Side-chain substitutions in a minibinder against DNA-damage-inducible protein D

The target was bacterial DNA-damage-inducible protein D, or possibly one domain of it.

Target sequence: MKKELVHTAQERYSDAGDTALFGKPTQSMKAQWNVPDNRPLADFAPTIILKAKDFATEITIFNAREHKMKTEAAISSEHITNNQAVRKTLLERGIRPESLPPAEDVKKVERRLASEEKKVLRKPDVLDKE

Starting binder sequence: DKFEVVSALNRAIYSKDFSFEEIEEYVEALMEYLDEEEREELKELVEKFKEGGDDEEGRKKVKEDFFSFLLLLVLKQ

The two are predicted to dock like this:
């Protein structure tokens, strides 16, 4: 029996967490960032948002275990609280999450890196000077 | 790993059965990742946490300040 509280929190409370972090629902952020409905918002999220969400999720999982939270309502409330705290910190540092531009689609980044790797291999002498 | 130390410290601070000795271990481990200003801020947070003692309201405030400090360290990269 594997414990996958991180998976469960992300799957069940994603919209509540996003609303607390961005000040608007996940669907609104997808519309703003032009993310297809069948793609996760996270595939287009800037690194700072991904790290912030991960931090909030880790706290939610820890506190859920520490306080033996058993209900969806208790865990969801904890997750909302943690994302609100993350949002407060970011705003105090001049970072408004919903005002950030999206990052490039992770799949497009992977394709471009593969293409650039082929260009480097075609010009090895440029990289080796004596 | 910086994230592991940050997570451990945050867990220790939020634990009902926290130990100042355990917290100080994580604080010392974290110091190697900090510049001088960050080290000073962390020392002030630890001092406030110890001064809170049994006062739950005082600890809530210090925990919030710890949360913000640790989050900013994670985001700094």
């Amino acid at each position: 029996m594997k414990k996958e509280l991180v998976h469960t929190a992300q799957e069940r409370y994603s919209d509540a967490g996003d609303t607390a972090l961005f000040g608007k629902p996940t669907q609104s952020m997808k519309a703003q960032w032009n993310v297809p409905d069948n793609r996760p918002l996270a595939d287009f999220a800037p690194t700072i948002i991904l790290k912030a969400k991960d931090f909030a999720t880790e706290i939610t999982i820890f506190n859920a275990r520490e306080h033996k939270m058993k209900t969806e309502a208790a865990i969801s409330s904890e997750h909302i609280t943690n994302n609100q705290a993350v949002r407060k910190t970011l705003l105090e540092r001049g970072i408004r999450p919903e005002s950030l531009p999206p990052a490039e689609d992770v799949k497009k980044v992977e394709r471009r890196l593969a293409s650039e790797e082929k260009k480097v291999l075609r010009k090895p002498d440029v990289l080796d000077k004596e | 790993d910086k994230f592991e130390v940050v997570s451990a410290l945050n867990r220790a601070i939020y634990s009902k059965d926290f130990s100042f000795e355990e917290i100080e271990e994580y604080v010392e481990a974290l110091m190697e990742y900090l510049d001088e200003e960050e080290r000073e801020e962390l020392k002030e947070l630890v001092e406030k946490f110890k001064e809170g003692g049994d006062d739950e309201e005082g600890r809530k405030k210090v925990k919030e300040d710890f949360f913000s400090f640790l989050l900013l360290l994670v985001l700094k990269q």

All structures and outcomes described here were predicted computationally and have not been tested by experiment.

The first design changed serine 15 to arginine and lysine 16 to asparagine in a loop of the starting binder, which had no reliable placement on the target. The pair was predicted to be deleterious. No defined interface emerged to explain why, and the starting sequence remained the template.

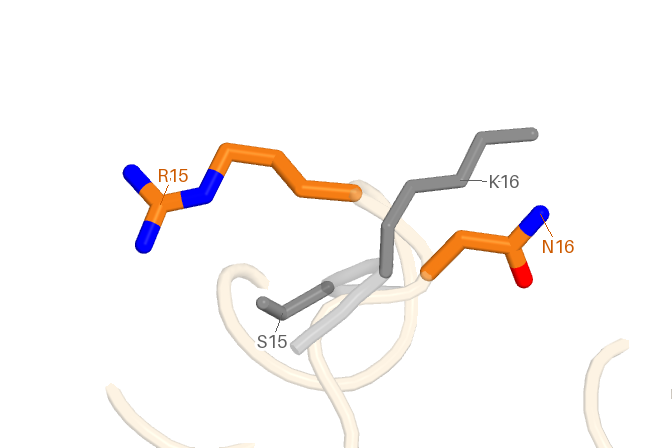
Serine 15 to arginine and lysine 16 to asparagine, with the old binder overlaid on the new pose, old side chains gray, new ones orange and no target residue (otherwise blue) near enough to draw. Each close-up shows one of several predicted models, with close polar atoms joined by dashes; the text goes by what most predictions agree on, which may be fewer bonds.

The next design changed asparagine 10 to tyrosine, glutamate 24 to aspartate and leucine 73 to valine in the same unplaced binder. The modelled interface improved greatly, and this became the template. Tyr10, in helix 1, lay against target Ile59 and Phe62, while Asp24 and Val73 made no lasting contact. An aromatic ring plausibly suited that hydrophobic patch, although no substitution was tested alone.

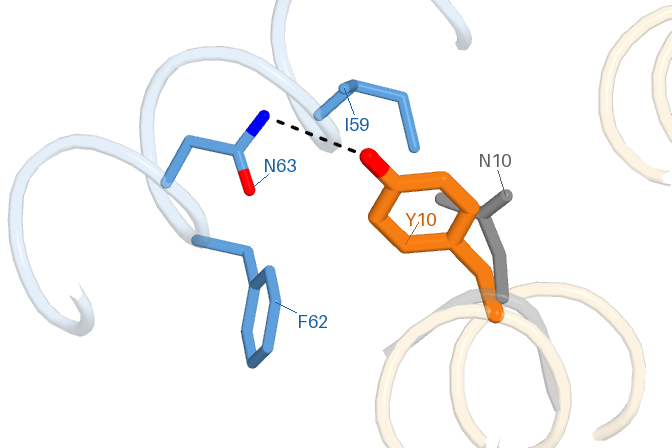
Asparagine 10 to tyrosine, with target Ile59, Phe62 and Asn63.

Valine 5 to alanine was then paired with valine 74 to alanine. Val5 had no steady partner, whereas Val74, in helix 4, rested on target Phe55. The pair was predicted to be beneficial and was carried forward. Ala74 only grazed target Lys51 and Phe55, so smaller side chains may have let the helices settle better.

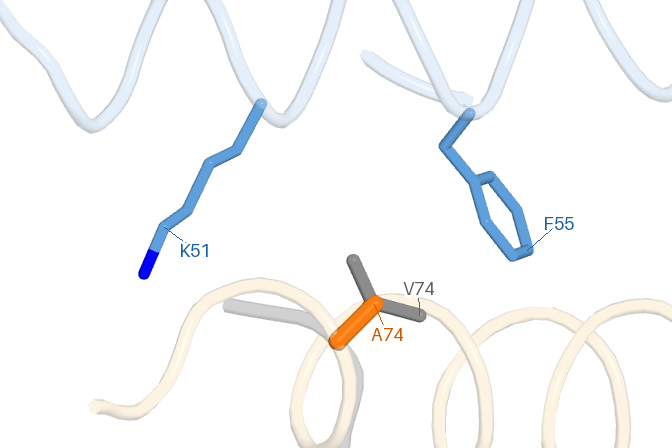
Valine 74 to alanine, with target Lys51 and Phe55.

Phenylalanine 18 to isoleucine altered a binder loop residue that had no consistent target contact. The modelled interface deteriorated sharply, and the binder lost its defined position. Contacts did not explain this, though the ring may have supported the binder's own fold.

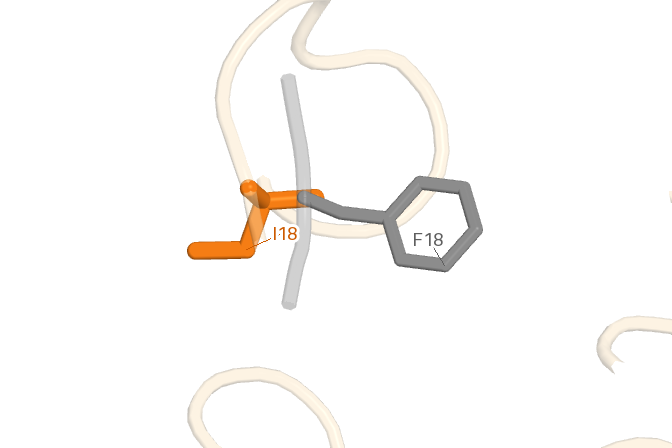
Phenylalanine 18 to isoleucine, with no target residue near enough to draw.

Another design combined arginine 11 to lysine with alanine 74 to proline. Arg11 had leaned on target Phe62, and Ala74 had brushed Lys51 and Phe55. The prediction was strongly deleterious, with no reliable placement. Proline lacks a backbone amide hydrogen and may have distorted helix 4, but the lysine could also have contributed.

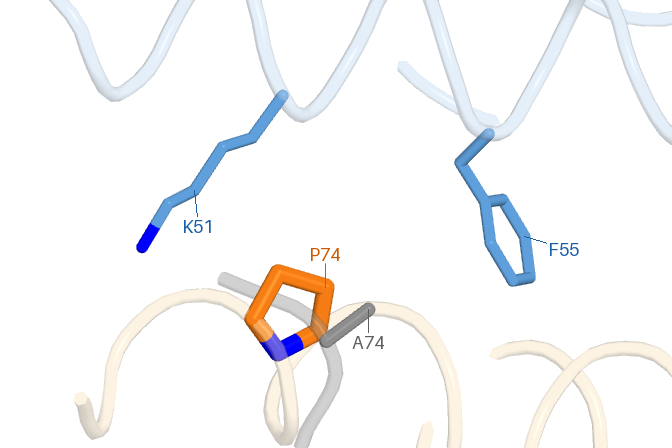
Alanine 74 to proline, overlaid on the earlier pose, with target Lys51 and Phe55.

Phenylalanine 3 to asparagine, serine 7 to tryptophan and leucine 75 to aspartate came together. On the target, Phe3 had covered Asp54, Phe55 and Glu58, Ser7 had just reached Glu58, and Leu75 had sat against Ile48, Lys51 and Ala52. The modelled interface deteriorated severely and became undefined. Losing two hydrophobic contacts was a likely cause, as was the bulk of tryptophan.

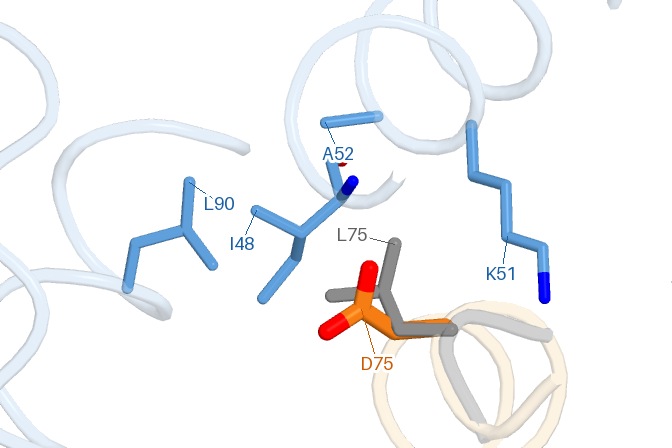
Leucine 75 to aspartate, overlaid on the earlier pose, with target Ile48, Lys51, Ala52 and Leu90.

The following design changed tyrosine 14 to isoleucine, leucine 71 to phenylalanine and leucine 75 to tyrosine. Tyr14 had touched target Phe62, Leu71 had met Phe55, Val86 and Thr89, and Leu75 had occupied the patch around Ala52. This set was predicted to be highly deleterious. The binder no longer docked consistently, perhaps because two rings crowded helix 4 while helix 1 lost one.

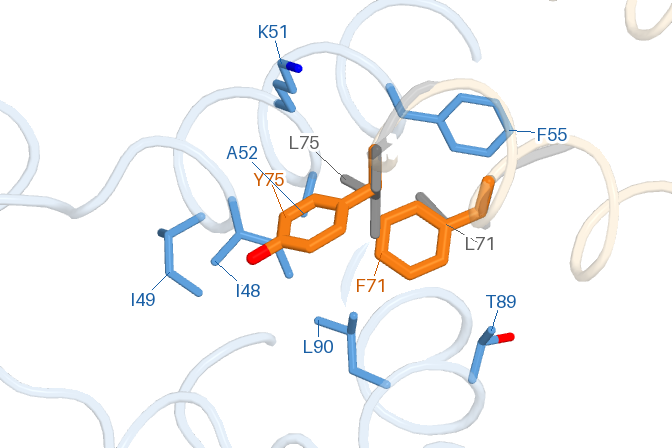
Leucine 71 to phenylalanine and leucine 75 to tyrosine, overlaid on the earlier pose, with target residues including Ile48, Ala52, Phe55 and Thr89.

Phenylalanine 3 to histidine and arginine 11 to leucine, at contacts with target Phe55 and Phe62 respectively, accompanied phenylalanine 67 to tyrosine. Phe67 had nestled among target Phe55, Ile59, Ala85 and Val86. A large deterioration followed, leaving no dependable model of the complex. Burying a hydroxyl in that nonpolar pocket was one possible cost.

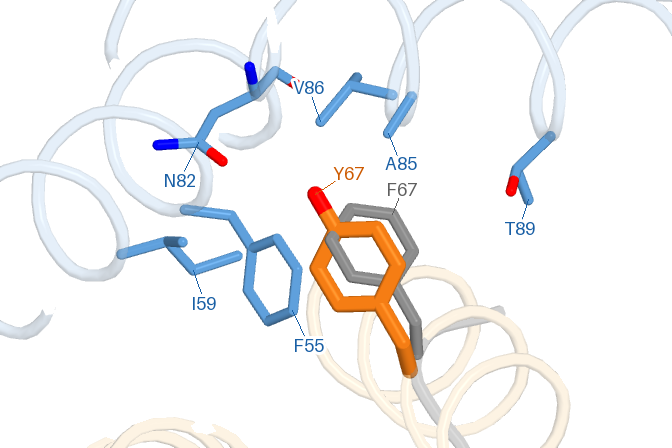
Phenylalanine 67 to tyrosine, overlaid on the earlier pose, with target residues including Phe55, Ile59, Ala85 and Val86.

Serine 15 to asparagine was tried with leucine 71 to methionine and leucine 75 to isoleucine. Ser15 had skimmed target Phe62 and Glu66, and the leucines had covered the surface around Ala52, Phe55 and Val86. The combination was predicted to be strongly deleterious, and placement became uncertain. A more flexible methionine or an altered loop might have been responsible.

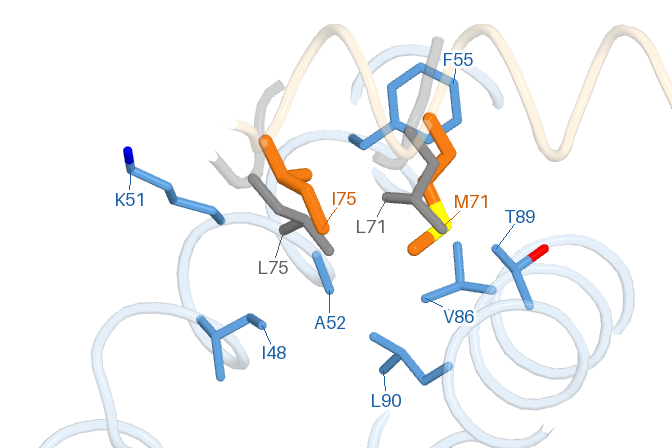
Leucine 71 to methionine and leucine 75 to isoleucine, with target residues including Ile48, Ala52, Phe55 and Val86.

Next came serine 15 to lysine, lysine 16 to methionine and phenylalanine 67 to tryptophan. Ser15 had lain near target Glu66, the Lys16 backbone had hydrogen-bonded to that glutamate, and Phe67 had filled its nonpolar pocket. The modelled interface deteriorated greatly, with no settled arrangement. Tryptophan may have been too large, although the loop substitutions could not be excluded.

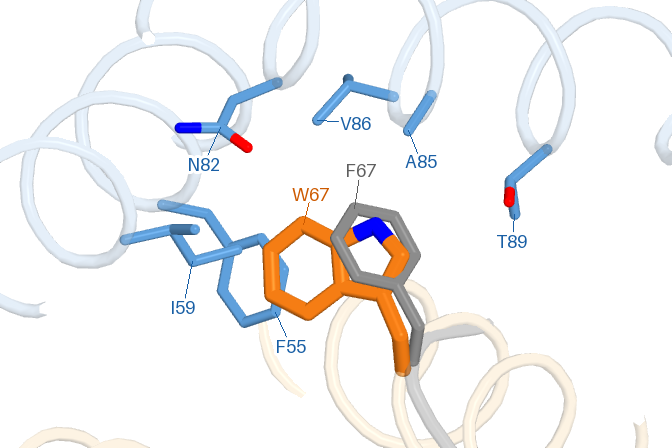
Phenylalanine 67 to tryptophan, overlaid on the earlier pose, with target residues including Phe55, Ile59, Ala85 and Val86.

Valine 6 to proline, tyrosine 10 to alanine and leucine 72 to methionine were combined. Val6 had contacted target Phe55, Tyr10 had covered Ile59 and Phe62, and Leu72 had lain along Thr89 and Arg93. The predicted effect was severely deleterious, and the binder could not be placed. Proline could have bent helix 1 just as alanine removed its central ring.

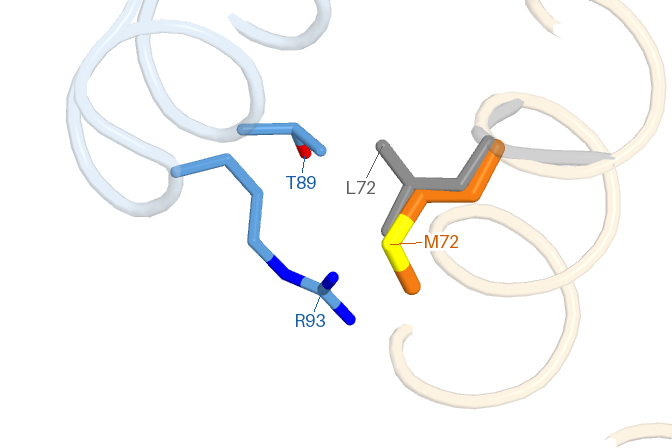
Leucine 72 to methionine, overlaid on the earlier pose, with target Thr89 and Arg93.

A further design changed phenylalanine 3 to isoleucine, arginine 11 to leucine and leucine 72 to valine, whose target partners had included Phe55, Phe62 and Arg93 respectively. The modelled interface deteriorated markedly and lost definition. All three replacements were hydrophobic, suggesting that shape, reach or charge also mattered.

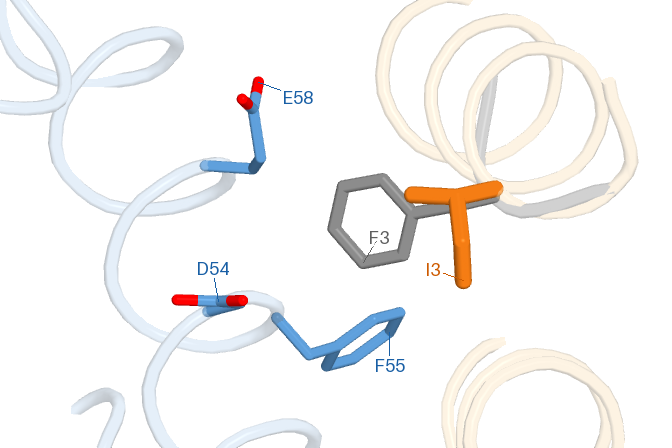
Phenylalanine 3 to isoleucine, overlaid on the earlier pose, with target Asp54, Phe55 and Glu58.

Lysine 16 to asparagine was then tested alone. Lys16 had rested against target Glu66 and bonded to it through the backbone. The substitution was predicted to be deleterious. Asn16 kept those contacts and added hydrogen bonds to the side chain and backbone of Glu66, so the contacts did not explain the result. Losing a positive charge beside the glutamate may have outweighed them.

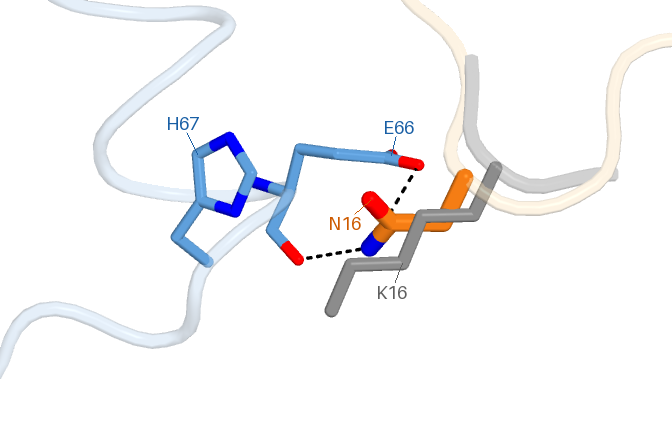
Lysine 16 to asparagine, with target Glu66 and His67.

Serine 7 to lysine was paired with tyrosine 10 to phenylalanine. Ser7 had lightly touched target Glu58, and Tyr10 had lain on Ile59 and Phe62. The pair was predicted to be very deleterious, leaving no clear docking position. Either the tyrosine hydroxyl mattered or lysine fitted poorly, or perhaps both.

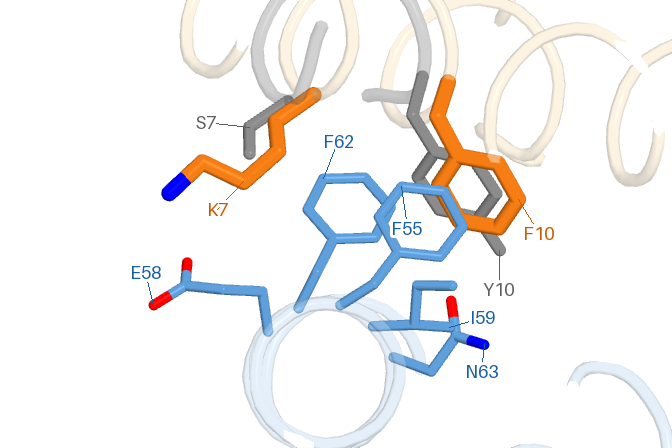
Serine 7 to lysine and tyrosine 10 to phenylalanine, with target residues including Glu58, Ile59, Phe62 and Asn63.

Phenylalanine 3 to glutamate came with leucine 72 to methionine. Phe3 had spanned target Asp54, Phe55 and Glu58, and Leu72 had met Thr89 and Arg93. The modelled interface deteriorated steeply, and no reliable contacts remained. Glutamate was plausibly repelled by the two acidic target residues, though its effect was not isolated.

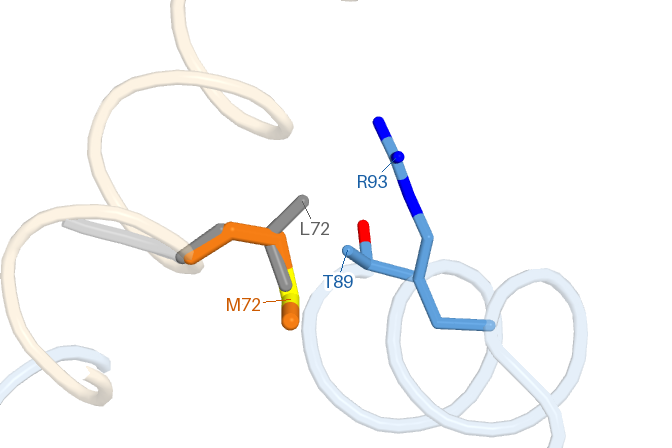
Leucine 72 to methionine, with target Thr89 and Arg93.

Tyrosine 14 to arginine replaced a ring that had rested on target Phe62. By itself, this was predicted to be strongly deleterious. The binder lost its placement, as in the design carrying isoleucine here, suggesting that Phe62 favored an aromatic neighbor.

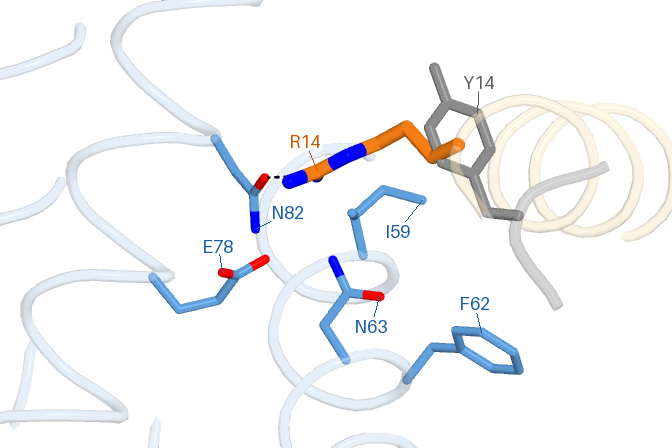
Tyrosine 14 to arginine, with target residues including Ile59, Phe62 and Asn63.

Serine 7 to isoleucine enlarged a residue that had scarcely reached target Glu58. The modelled interface improved, and this design became the template. Ile7 pressed against both target Phe55 and Glu58, probably filling space that serine had left open. Its compact hydrophobic shape may have fitted better than tryptophan or lysine, though those were tried only in combinations.

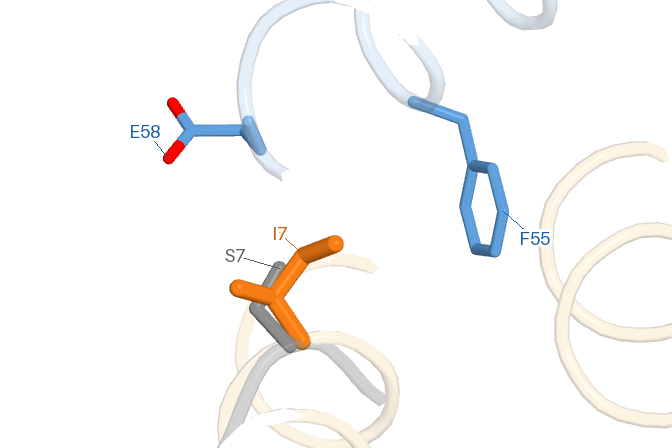
Serine 7 to isoleucine, with target Phe55 and Glu58.

Glutamine 77 to aspartate changed the binder's terminal residue, which had glanced off target Lys51. The prediction was neutral, and the template was kept. Asp77 formed a salt bridge with Lys51, but an ion pair at a presumably exposed, mobile chain end may have added little.

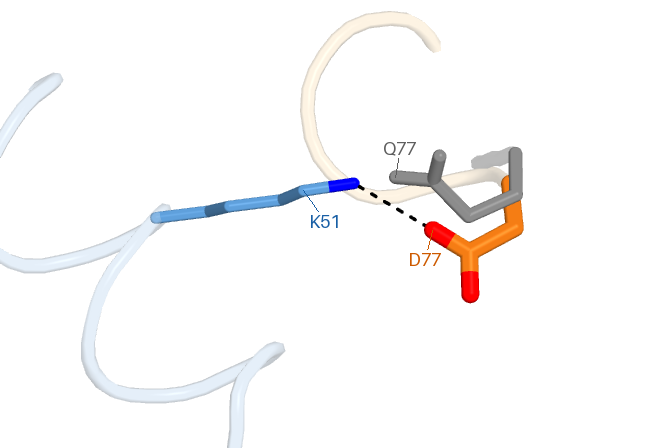
Glutamine 77 to aspartate, with target Lys51.

Leucine 75 to isoleucine altered the contact with target Ile48, Lys51 and Ala52. The modelled interface fared about the same, so leucine stayed. Ile75 kept those partners, and binder Leu71 gained a contact with target Ala52. The site apparently accepted either isomer, which pointed toward Asn15 or Met71 in the earlier design containing Ile75, although that design also lacked Ile7.

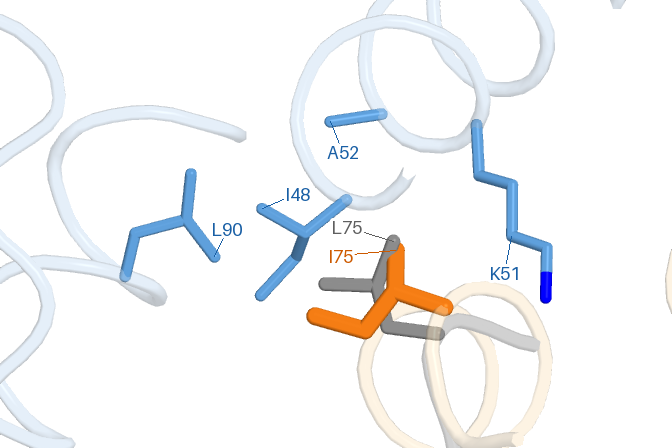
Leucine 75 to isoleucine, with target Ile48, Lys51, Ala52 and Leu90.

The best design overall carried Ala5, Ile7, Tyr10, Asp24, Val73 and Ala74. It was predicted to be far better than the start and had a confidently modelled interface.

Final binder sequence: DKFEAVIALYRAIYSKDFSFEEIDEYVEALMEYLDEEEREELKELVEKFKEGGDDEEGRKKVKEDFFSFLLLVALKQ

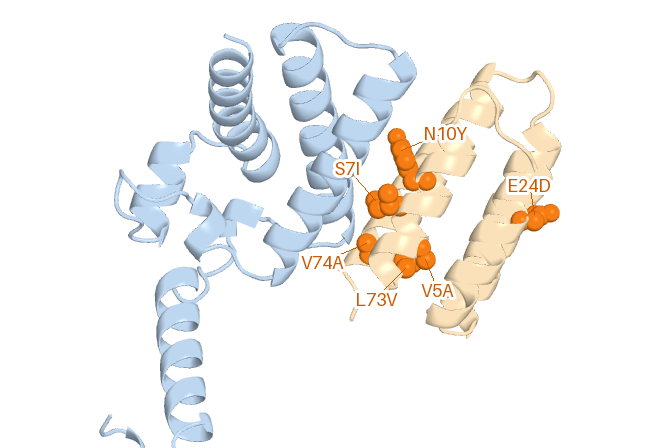
The final complex, with the target pale blue, the binder pale orange and side chains that differ from the start as orange spheres.

The predictions favored two binder helices covering a largely hydrophobic target surface around Phe55, Ile59 and Phe62. In helix 1, they favored aromatic rings at Phe3, Tyr10 and Tyr14, compact aliphatic side chains at Val6 and Ile7, and Arg11, which touched target Phe62 and formed a salt bridge with Glu58 in the final model. In the loop, lysine at position 16 was preferred to asparagine beside target Glu66. Helix 4 contributed Phe67 in the nonpolar pocket, a hydrogen bond from Ser68 to target Thr89, leucines at 70, 71 and 72, and leucine or isoleucine at 75.

The predictions disfavored isoleucine in place of binder Phe18 and arginine in place of Tyr14. With less certainty, because the substitutions came in groups, they also disfavored prolines within helices, larger side chains at 67, rings at 71 and 75, and acidic residues at 3 or 75. Added polar contacts at the edge brought no predicted gain, whereas closer hydrophobic packing beside target Phe55 at position 7 did.